Side-chain substitutions in a nanobody against an XRE family regulator

The target is an XRE family transcriptional regulator from Bifidobacterium, possibly a single domain of it.

Target sequence: MTYENPVKDITTERIAELLKQRSITQMQYAEVLNVSQPVVSDKLAGKIVFTSKDIKKTAISLGVTTDYLFGLTDDANVIGKESYL

Starting nanobody, numbered sequentially along the chain rather than by an antibody scheme: QVQLQESGGGLVQAGGSLRLSCAASERISSRYIVGWFRQAPGREREFLAQIFVPLGITYYAESVKDRTTISRDNAKNTVYLEMNNLNADDTGIYFCAAIDIYDDDFSGEYQYWGQGTQVTVSS

In silico complex, binder last:
């Protein structure tokens, strides 16, 4: 029985997948968010939340929309850079 | 804050290449995303490419990704746009722009814009 499984939601799963697909290490992503690498690890494990500022930084730096990160669309070929909001 | 100046525009033959420079008034090797846009006469401004300068993470508009490269030179505090196989539809004013993603009031929109540089592709 794996009771210790962290909470996983669609946003965390999509961020983790993007980092893997783009070959971005947790240390590099920590620089995007302006936090320490242990904080990134805790966010990806579901121990602490991604803030709204984290989501904006992720969307813009990785070239995806916030709608994709929030699970409001499944389109892997996300809209261009005219608007991230 | 940061001031941006594009250069490298001018007349280019169809099938040729362009290399534009975006020089910044302050160091951009930390915290900035720099993007390139263009605007043809009578058209809306179009996103081309961006780079998160500290890490070199790039993203390209689908329509141009096969012939476009964005890069940086931290020593010169400059971001470059290279585009190959030009055609008449590439004629327009090319702008660089920047986002400071560590700004607490960060809106998600490009905040700082250059004056633009004209590129004209002759057929």
């Amino acid at each position: 029985m794996t009771y210790e499984n962290p909470v996983k939601d669609i946003t965390t799963e999509r961020i983790a997948e993007l980092l893997k697909q783009r070959s971005i290490t947790q240390m590099q992503y920590a620089e995007v968010l302006n936090v320490s690498q242990p904080v990134v690890s805790d966010k990806l494990a579901g121990k602490i939340v991604f803030t709204s500022k984290d989501i904006k930084k992720t969307a813009i730096s990785l070239g995806v929309t916030t709608d994709y990160l929030f699970g409001l669309t499944d389109d892997a070929n996300v809209i261009g850079k005219e608007s991230y909001l | 804050q940061v001031q941006l100046q594009e250069s490298g525009g001018g007349l280019v033959q169809a099938g040729g290449s362009l290399r534009l420079s975006c020089a910044a008034s302050e160091r951009i090797s930390s915290r900035y995303i720099v993007g390139w846009f263009r605007q043809a006469p009578g058209r809306e401004r179009e996103f081309l490419a961006q780079i998160f300068v500290p890490l070199g993470i790039t993203y390209y508009a689908e329509s141009v990704k096969d012939r476009t490269t964005i890069s940086r030179d931290n020593a010169k505090n400059t971001v470059y746009l290279e585009m190959n196989n030009l055609n008449a539809d590439d004629t327009g004013i090319y702008f660089c722009a920047a986002i400071d993603i560590y700004d607490d009031d960060f809106s998600g929109e490009y905040q700082y814009w250059g004056q633009g540089t004209q590129v004209t592709v002759s057929s």

All structures and outcomes here are computed predictions, and none has been tested by experiment.

The first round changes the nanobody's Gln50 to Ile and Leu55 to Ile in CDR2, and Tyr102 to Arg and Phe106 to Leu in CDR3. The result is a poorer predicted binder, and the starting design remains the incumbent. The original residues hydrogen-bond to the target's Tyr84 and the backbones of Ile60 and Glu31, and rest against Gln28, Asn34, Lys56, Lys57 and Ile60. The variant cannot be placed reliably on the target, and no single substitution can be blamed.

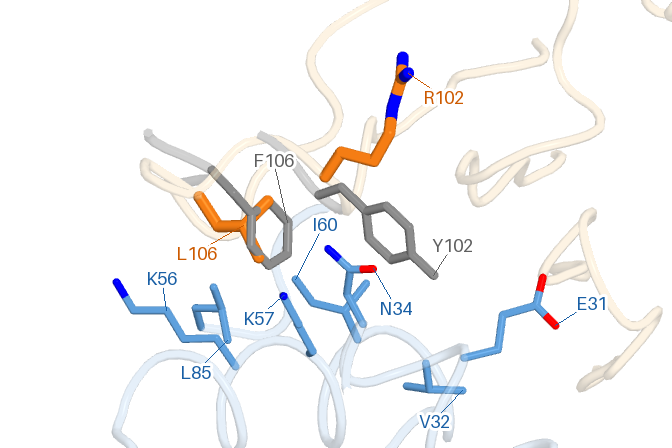
Phe106 to Leu and Tyr102 to Arg near target Glu31, Asn34, Lys56, Lys57 and Ile60, with old side chains gray, new ones orange and target residues blue. Here and below, any dashes link polar atoms that lie close in one sampled model; the text counts only contacts that most of the models share.

Round two changes Ile57 to Thr in CDR2, which is predicted to impair binding and is discarded. The isoleucine lies against the target's Ile24, whereas threonine yields no dependable model of the complex. A smaller, more polar side chain probably covers this hydrophobic spot less well.

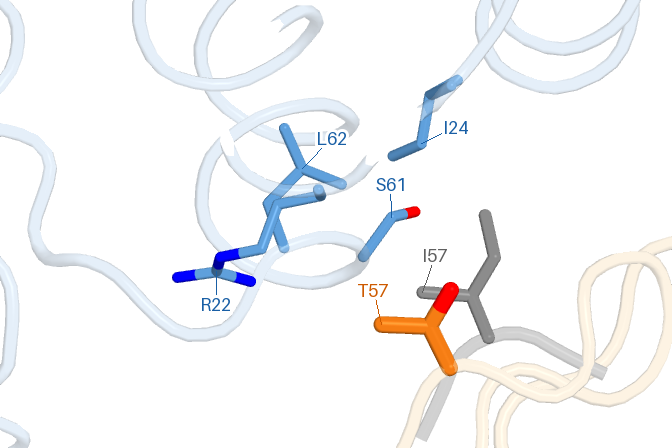
Ile57 to Thr, with target Arg22, Ile24, Ser61 and Leu62.

Phe52 to Tyr, also in CDR2, gives a better predicted binder and becomes the incumbent. The ring keeps its contact with the target's Val32 and now reaches Ser61, plausibly because a hydroxyl suits that polar neighbor. The nanobody's Ile101 also meets Val32, while its Ile33 leaves Ser61 and its Gln50 loses the hydrogen bond to target Tyr84.

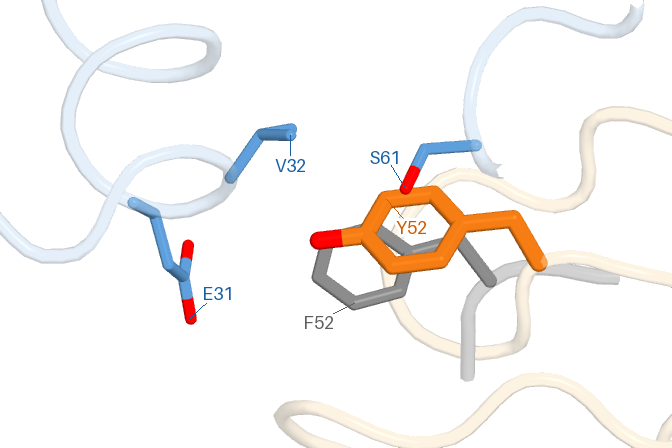
Phe52 to Tyr, with target Glu31, Val32 and Ser61.

Next comes Phe106 to Pro in CDR3. Predicted binding is impaired, so phenylalanine stays. Its ring lies along the target's Lys56 and Lys57, whose long carbon stems offer a nonpolar surface. Proline only grazes Lys56, and the nanobody's Ile99 loses touch with target Ile60. The position appears to need more reach than proline has.

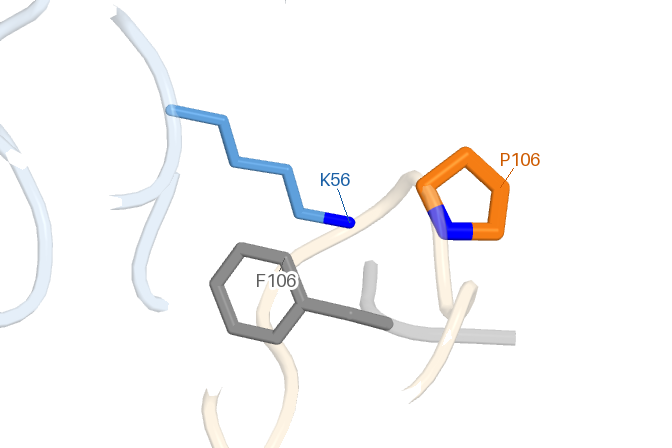
Phe106 to Pro beside target Lys56, with the old binder laid onto the new pose.

In round five, Ile33 to Val in CDR1 is predicted to improve binding and is adopted. Both side chains sit against the target's Ile60, so the contacts do not explain the gain.

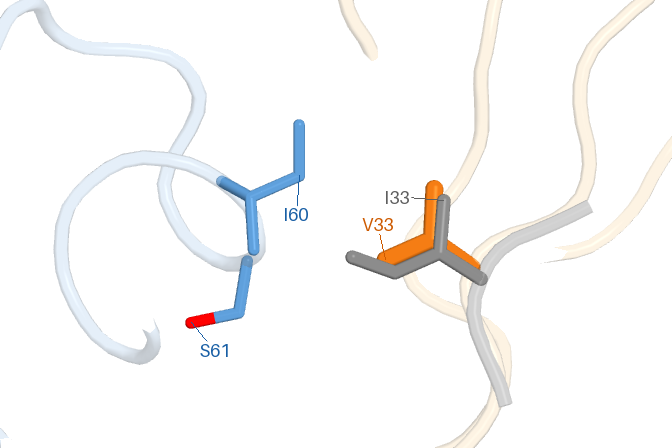
Ile33 to Val, with target Ile60 and Ser61.

Changing Tyr102 to Phe in CDR3 makes a much poorer predicted binder, and the incumbent stands. Tyrosine hydrogen-bonds to the backbone of the target's Glu31 and leans on Asn34. Phenylalanine does neither and lies against Lys57, while the nanobody repositions, bringing its Tyr59 to target Gly63 and its Trp113 to Glu82. Only a hydroxyl has been removed, which suggests that this position benefits from a group able to engage a polar partner.

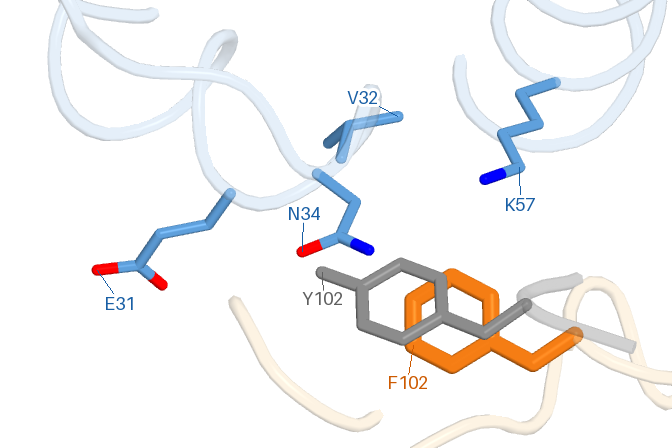
Tyr102 to Phe, with target Glu31, Val32, Asn34 and Lys57.

Round seven takes Tyr52 to His. This is predicted to impair binding severely and is dropped. Histidine still touches the target's Ser61 but no longer Val32. The nanobody settles differently, with its Ile57 leaving target Leu62, and gains such as a hydrogen bond from its Tyr59 to target Asn77 do not compensate. The smaller, more polar ring seems a poor cover for valine.

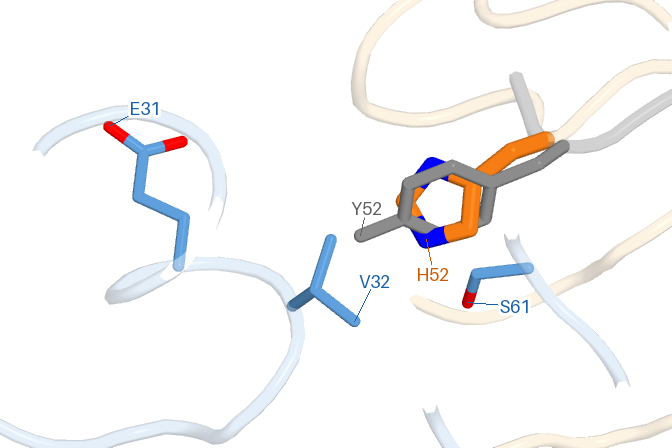
Tyr52 to His, with target Glu31, Val32 and Ser61.

Tyr52 to Asn is then paired with Tyr102 to His. The pair is a far poorer predicted binder and is not kept. His102 preserves tyrosine's contacts with the target's Glu31 backbone and Asn34. Asn52 hydrogen-bonds to target Ser61 but gives up Val32, which the nanobody's Leu55 now touches. Position 52 is the likelier cause, although the pairing leaves that unproven.

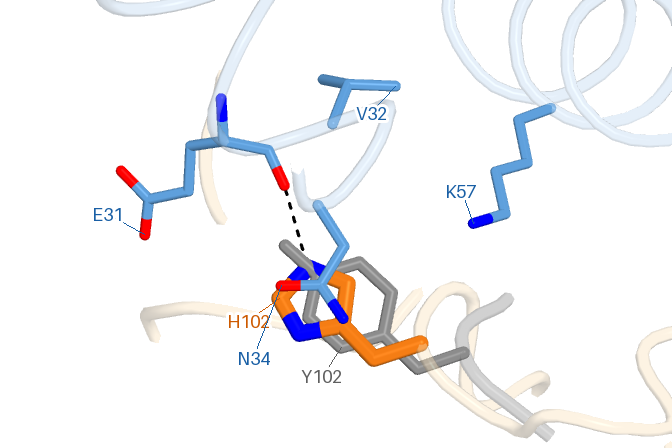
Tyr102 to His, with target Glu31, Val32, Asn34 and Lys57.

Round nine combines Ile57 to Trp and Tyr59 to Thr in CDR2. Together they are predicted to improve binding, and the variant becomes the incumbent. Isoleucine touched the target's Ile24 and Leu62, and the broad indole extends that coverage to Val32 and Ser61. Position 59 trades target Val78 for Gly63. The nanobody also shifts against the target's C-terminal tail: its Gly108 forms a main-chain hydrogen bond with Tyr84, its Glu109 meets Ser83 and its Trp113 meets Glu82. Fuller burial of a hydrophobic patch is a reasonable explanation, but the credit belongs to the pair.

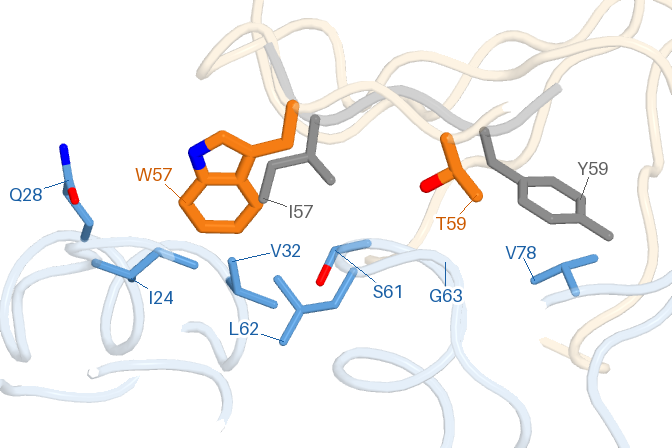
Ile57 to Trp and Tyr59 to Thr, with target Ile24, Val32, Ser61, Leu62, Gly63 and Val78.

With Tyr52 to Pro, predicted binding is greatly impaired, and tyrosine is retained. Proline keeps the target's Ser61 but loses Val32, and the nanobody's Trp57 comes away from both. Its Pro54 and Leu55 find new contacts, to little avail. Tyrosine may therefore both cover Val32 and help seat the tryptophan.

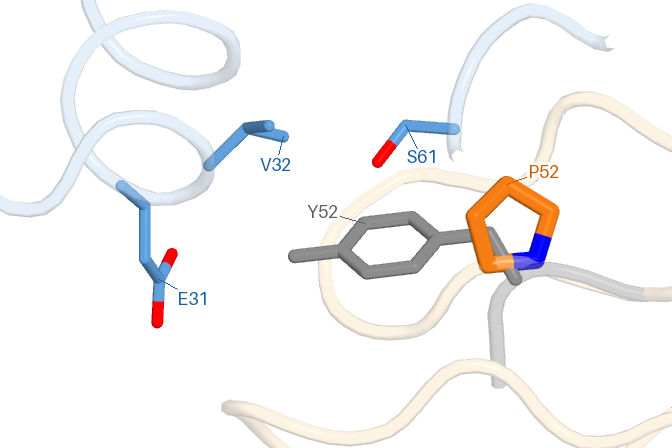
Tyr52 to Pro, with target Glu31, Val32 and Ser61.

Round eleven changes Trp57 to Glu, along with Ile99 to Phe, Gly108 to Val and Glu109 to Trp in CDR3. This much poorer predicted binder is set aside. Glu57 forms a salt bridge with the target's Arg22 but abandons the patch that tryptophan covered. The enlarged CDR3 residues gather around target Lys56 and Ile60, and the nanobody moves. Position 108 loses its bond to target Tyr84, and the framework's Phe37, Arg45 and Trp113 all leave target Glu82. Damage to either region could account for the result.

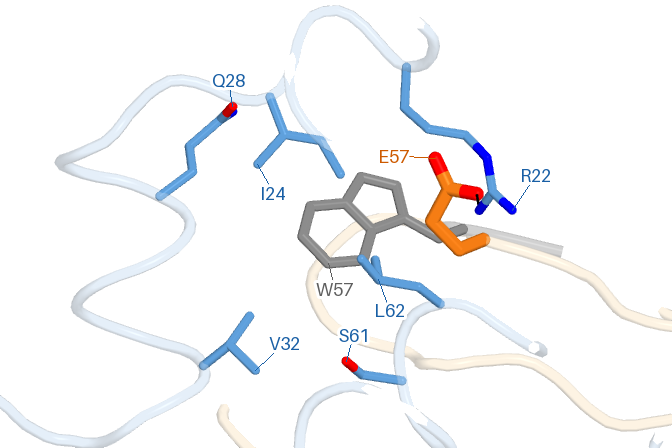
Trp57 to Glu, with target Arg22, Ile24, Val32, Ser61 and Leu62.

Tyr52 to His returns, now on the incumbent carrying Trp57. It is again predicted to impair binding heavily and is rejected. Histidine holds the target's Ser61 without Val32, and the nanobody's Leu55 and Tyr102 lose target Gln28 and Asn34, respectively. A large neighbor evidently does not make up for the smaller ring.

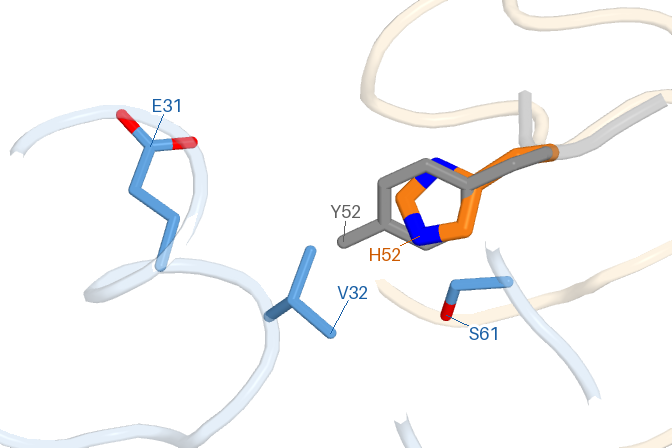
Tyr52 to His, with target Glu31, Val32 and Ser61.

Leu55 to Lys in CDR2 leaves predicted binding about the same, so the incumbent holds. Lysine keeps leucine's contact with the target's Gln28 and adds a salt bridge to Glu31, while the nanobody's Trp57 exchanges target Ser61 for Gln28. The new ion pair may do little more than repay the cost of shedding water.

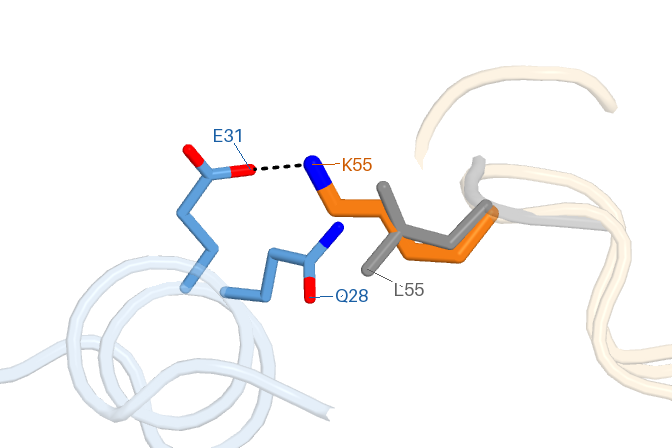
Leu55 to Lys, with target Gln28 and Glu31.

Round fourteen makes Trp57 to Asn alone. The variant is a far poorer predicted binder and goes no further. A hydrogen bond to the backbone of the target's Ser61 replaces the indole's spread over Ile24, Val32, Ser61 and Leu62. Together with the threonine and glutamate variants, this points to a need for nonpolar bulk at position 57.

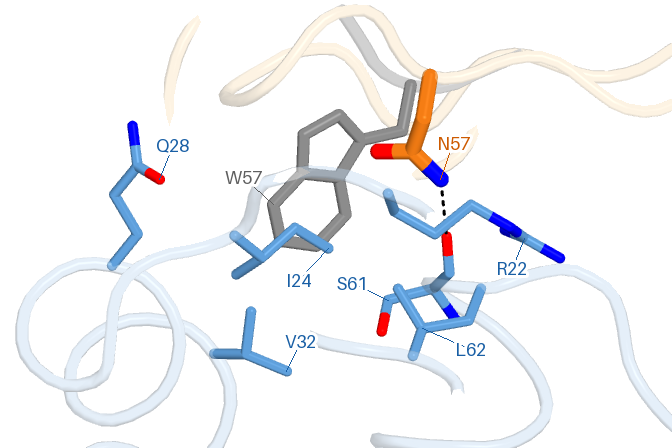
Trp57 to Asn, with target Ile24, Val32, Ser61 and Leu62.

Asp104 to Glu and Tyr110 to Phe, both in CDR3, make no appreciable difference to predicted binding and are not adopted. Either acid only brushes the target's Lys53. Phe110 keeps tyrosine's contact and main-chain hydrogen bond with target Glu82 and adds a contact with Tyr84, so the hydroxyl appears dispensable.

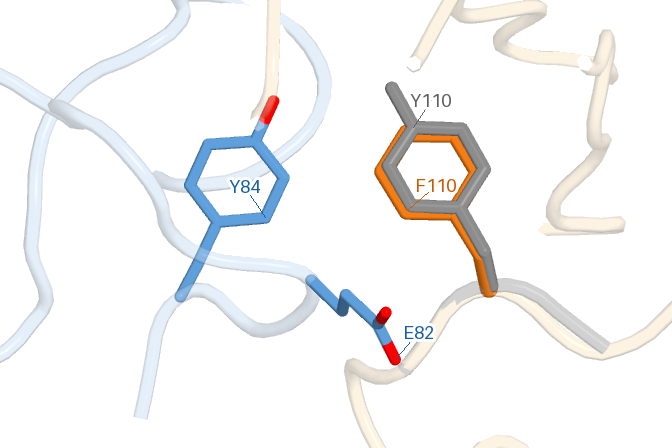
Tyr110 to Phe, with target Glu82 and Tyr84.

After Gly108 to Ala, predicted binding is essentially unchanged, and glycine stays. Alanine retains the main-chain bond to the target's Tyr84, adds a backbone hydrogen bond to Ser83 and touches Leu85. A methyl group seems to fit here, but the added contacts bring no clear benefit.

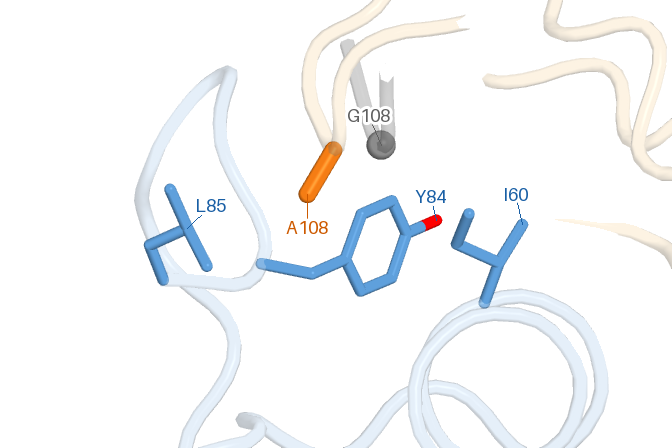
Gly108 to Ala, with target Ile60, Tyr84 and Leu85.

Round seventeen, Phe106 to Trp, gives a comparable predicted binder that does not displace the incumbent. Both residues lie against the target's Lys56 and Ile60 and hydrogen-bond to Lys56 through their backbone. Tryptophan swaps target Lys57 for Tyr84, apparently an even trade.

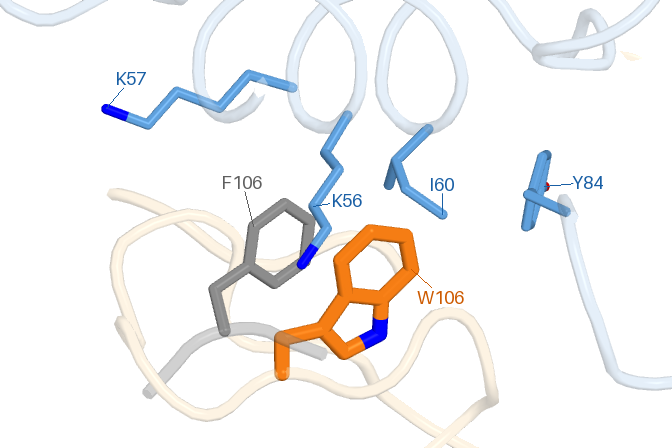
Phe106 to Trp, with target Lys56, Lys57, Ile60 and Tyr84.

Round eighteen changes Ile101 to Val, Tyr102 to Asp, Asp104 to Glu and Tyr110 to Phe, all in CDR3. The set is predicted to improve binding and becomes the incumbent. Position 101 moves from the target's Val32 to Lys57 and Ile60. Asp102 leaves target Glu31 and Asn34 for a salt bridge with Lys57, Glu104 now pairs with Lys53, and Phe110 rests on Tyr84 while keeping its main-chain bond to Glu82. In CDR1, the nanobody's Arg31 takes over the bond to the target's Glu31 backbone, also engaging that residue's carboxylate and the Val32 backbone. Charge complementarity plausibly helps, since aspartate can pair with the lysine that Phe102 could only lean on. The substitutions at 104 and 110 were neutral without the others, which implicates 101 and 102, though they may all cooperate.

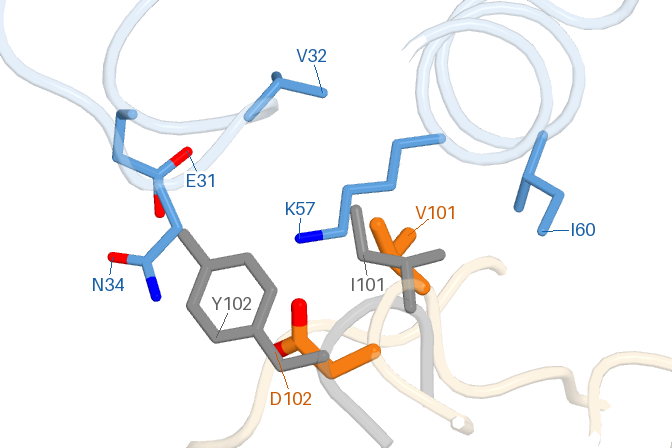
Ile101 to Val and Tyr102 to Asp, with target Glu31, Val32, Asn34, Lys57 and Ile60.

Ile99 to Trp with Phe110 to His, again in CDR3, is predicted to impair binding sharply and is discarded. Position 99 keeps the target's Tyr84 but loses Ile60. His110 makes no lasting contact where phenylalanine held target Glu82 and Tyr84, and the nanobody's Gly108 loses its bond to Tyr84. The grip on the tail seems to loosen, and either substitution could be responsible.

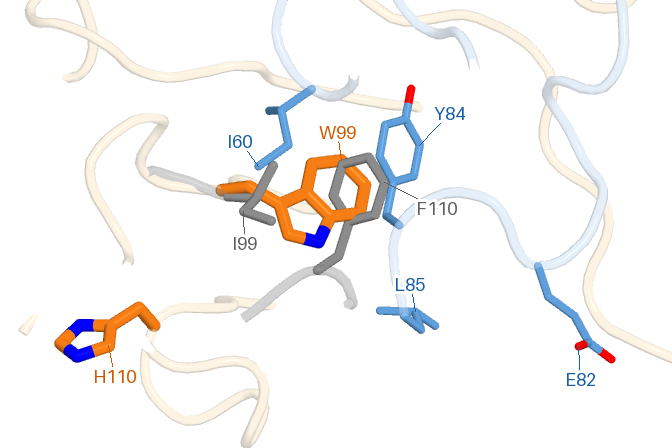
Ile99 to Trp and Phe110 to His, with target Ile60, Glu82, Tyr84 and Leu85.

The best design is thus the one from round eighteen, a far better predicted binder than the start, with a confidently modelled interface. It carries Val33, Tyr52, Trp57, Thr59, Val101, Asp102, Glu104 and Phe110.

Final nanobody: QVQLQESGGGLVQAGGSLRLSCAASERISSRYVVGWFRQAPGREREFLAQIYVPLGWTTYAESVKDRTTISRDNAKNTVYLEMNNLNADDTGIYFCAAIDVDDEDFSGEFQYWGQGTQVTVSS

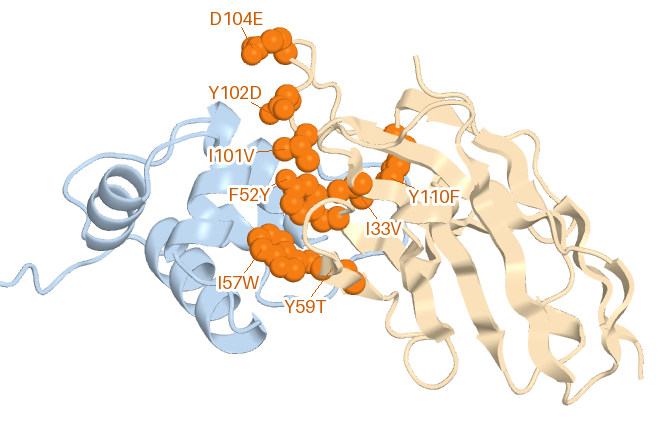
The whole final complex, with the target pale blue, the binder pale orange and side chains that differ from the start as orange spheres.

For this target, the predictions favor large aromatics over the patch formed by its Ile24, Val32, Ser61 and Leu62, supplied by the nanobody's Tyr52 and Trp57, with Thr59 alongside. Around target Ile60 they favor compact aliphatic residues at nanobody positions 33, 99 and 101, and Phe or Trp at 106. The best design also sets acids at 102 and 104 against target Lys57 and Lys53, and Arg31 against target Glu31. It holds the target's tail through main-chain bonds from Gly108 and Phe110 and a framework salt bridge from Arg45 to Glu82. The predictions disfavor smaller or more polar residues at 52 and 57 that uncover the patch, even when they gain a hydrogen bond, as well as proline at 106, phenylalanine at 102, and combinations that enlarge position 99 while disturbing the hold on the tail.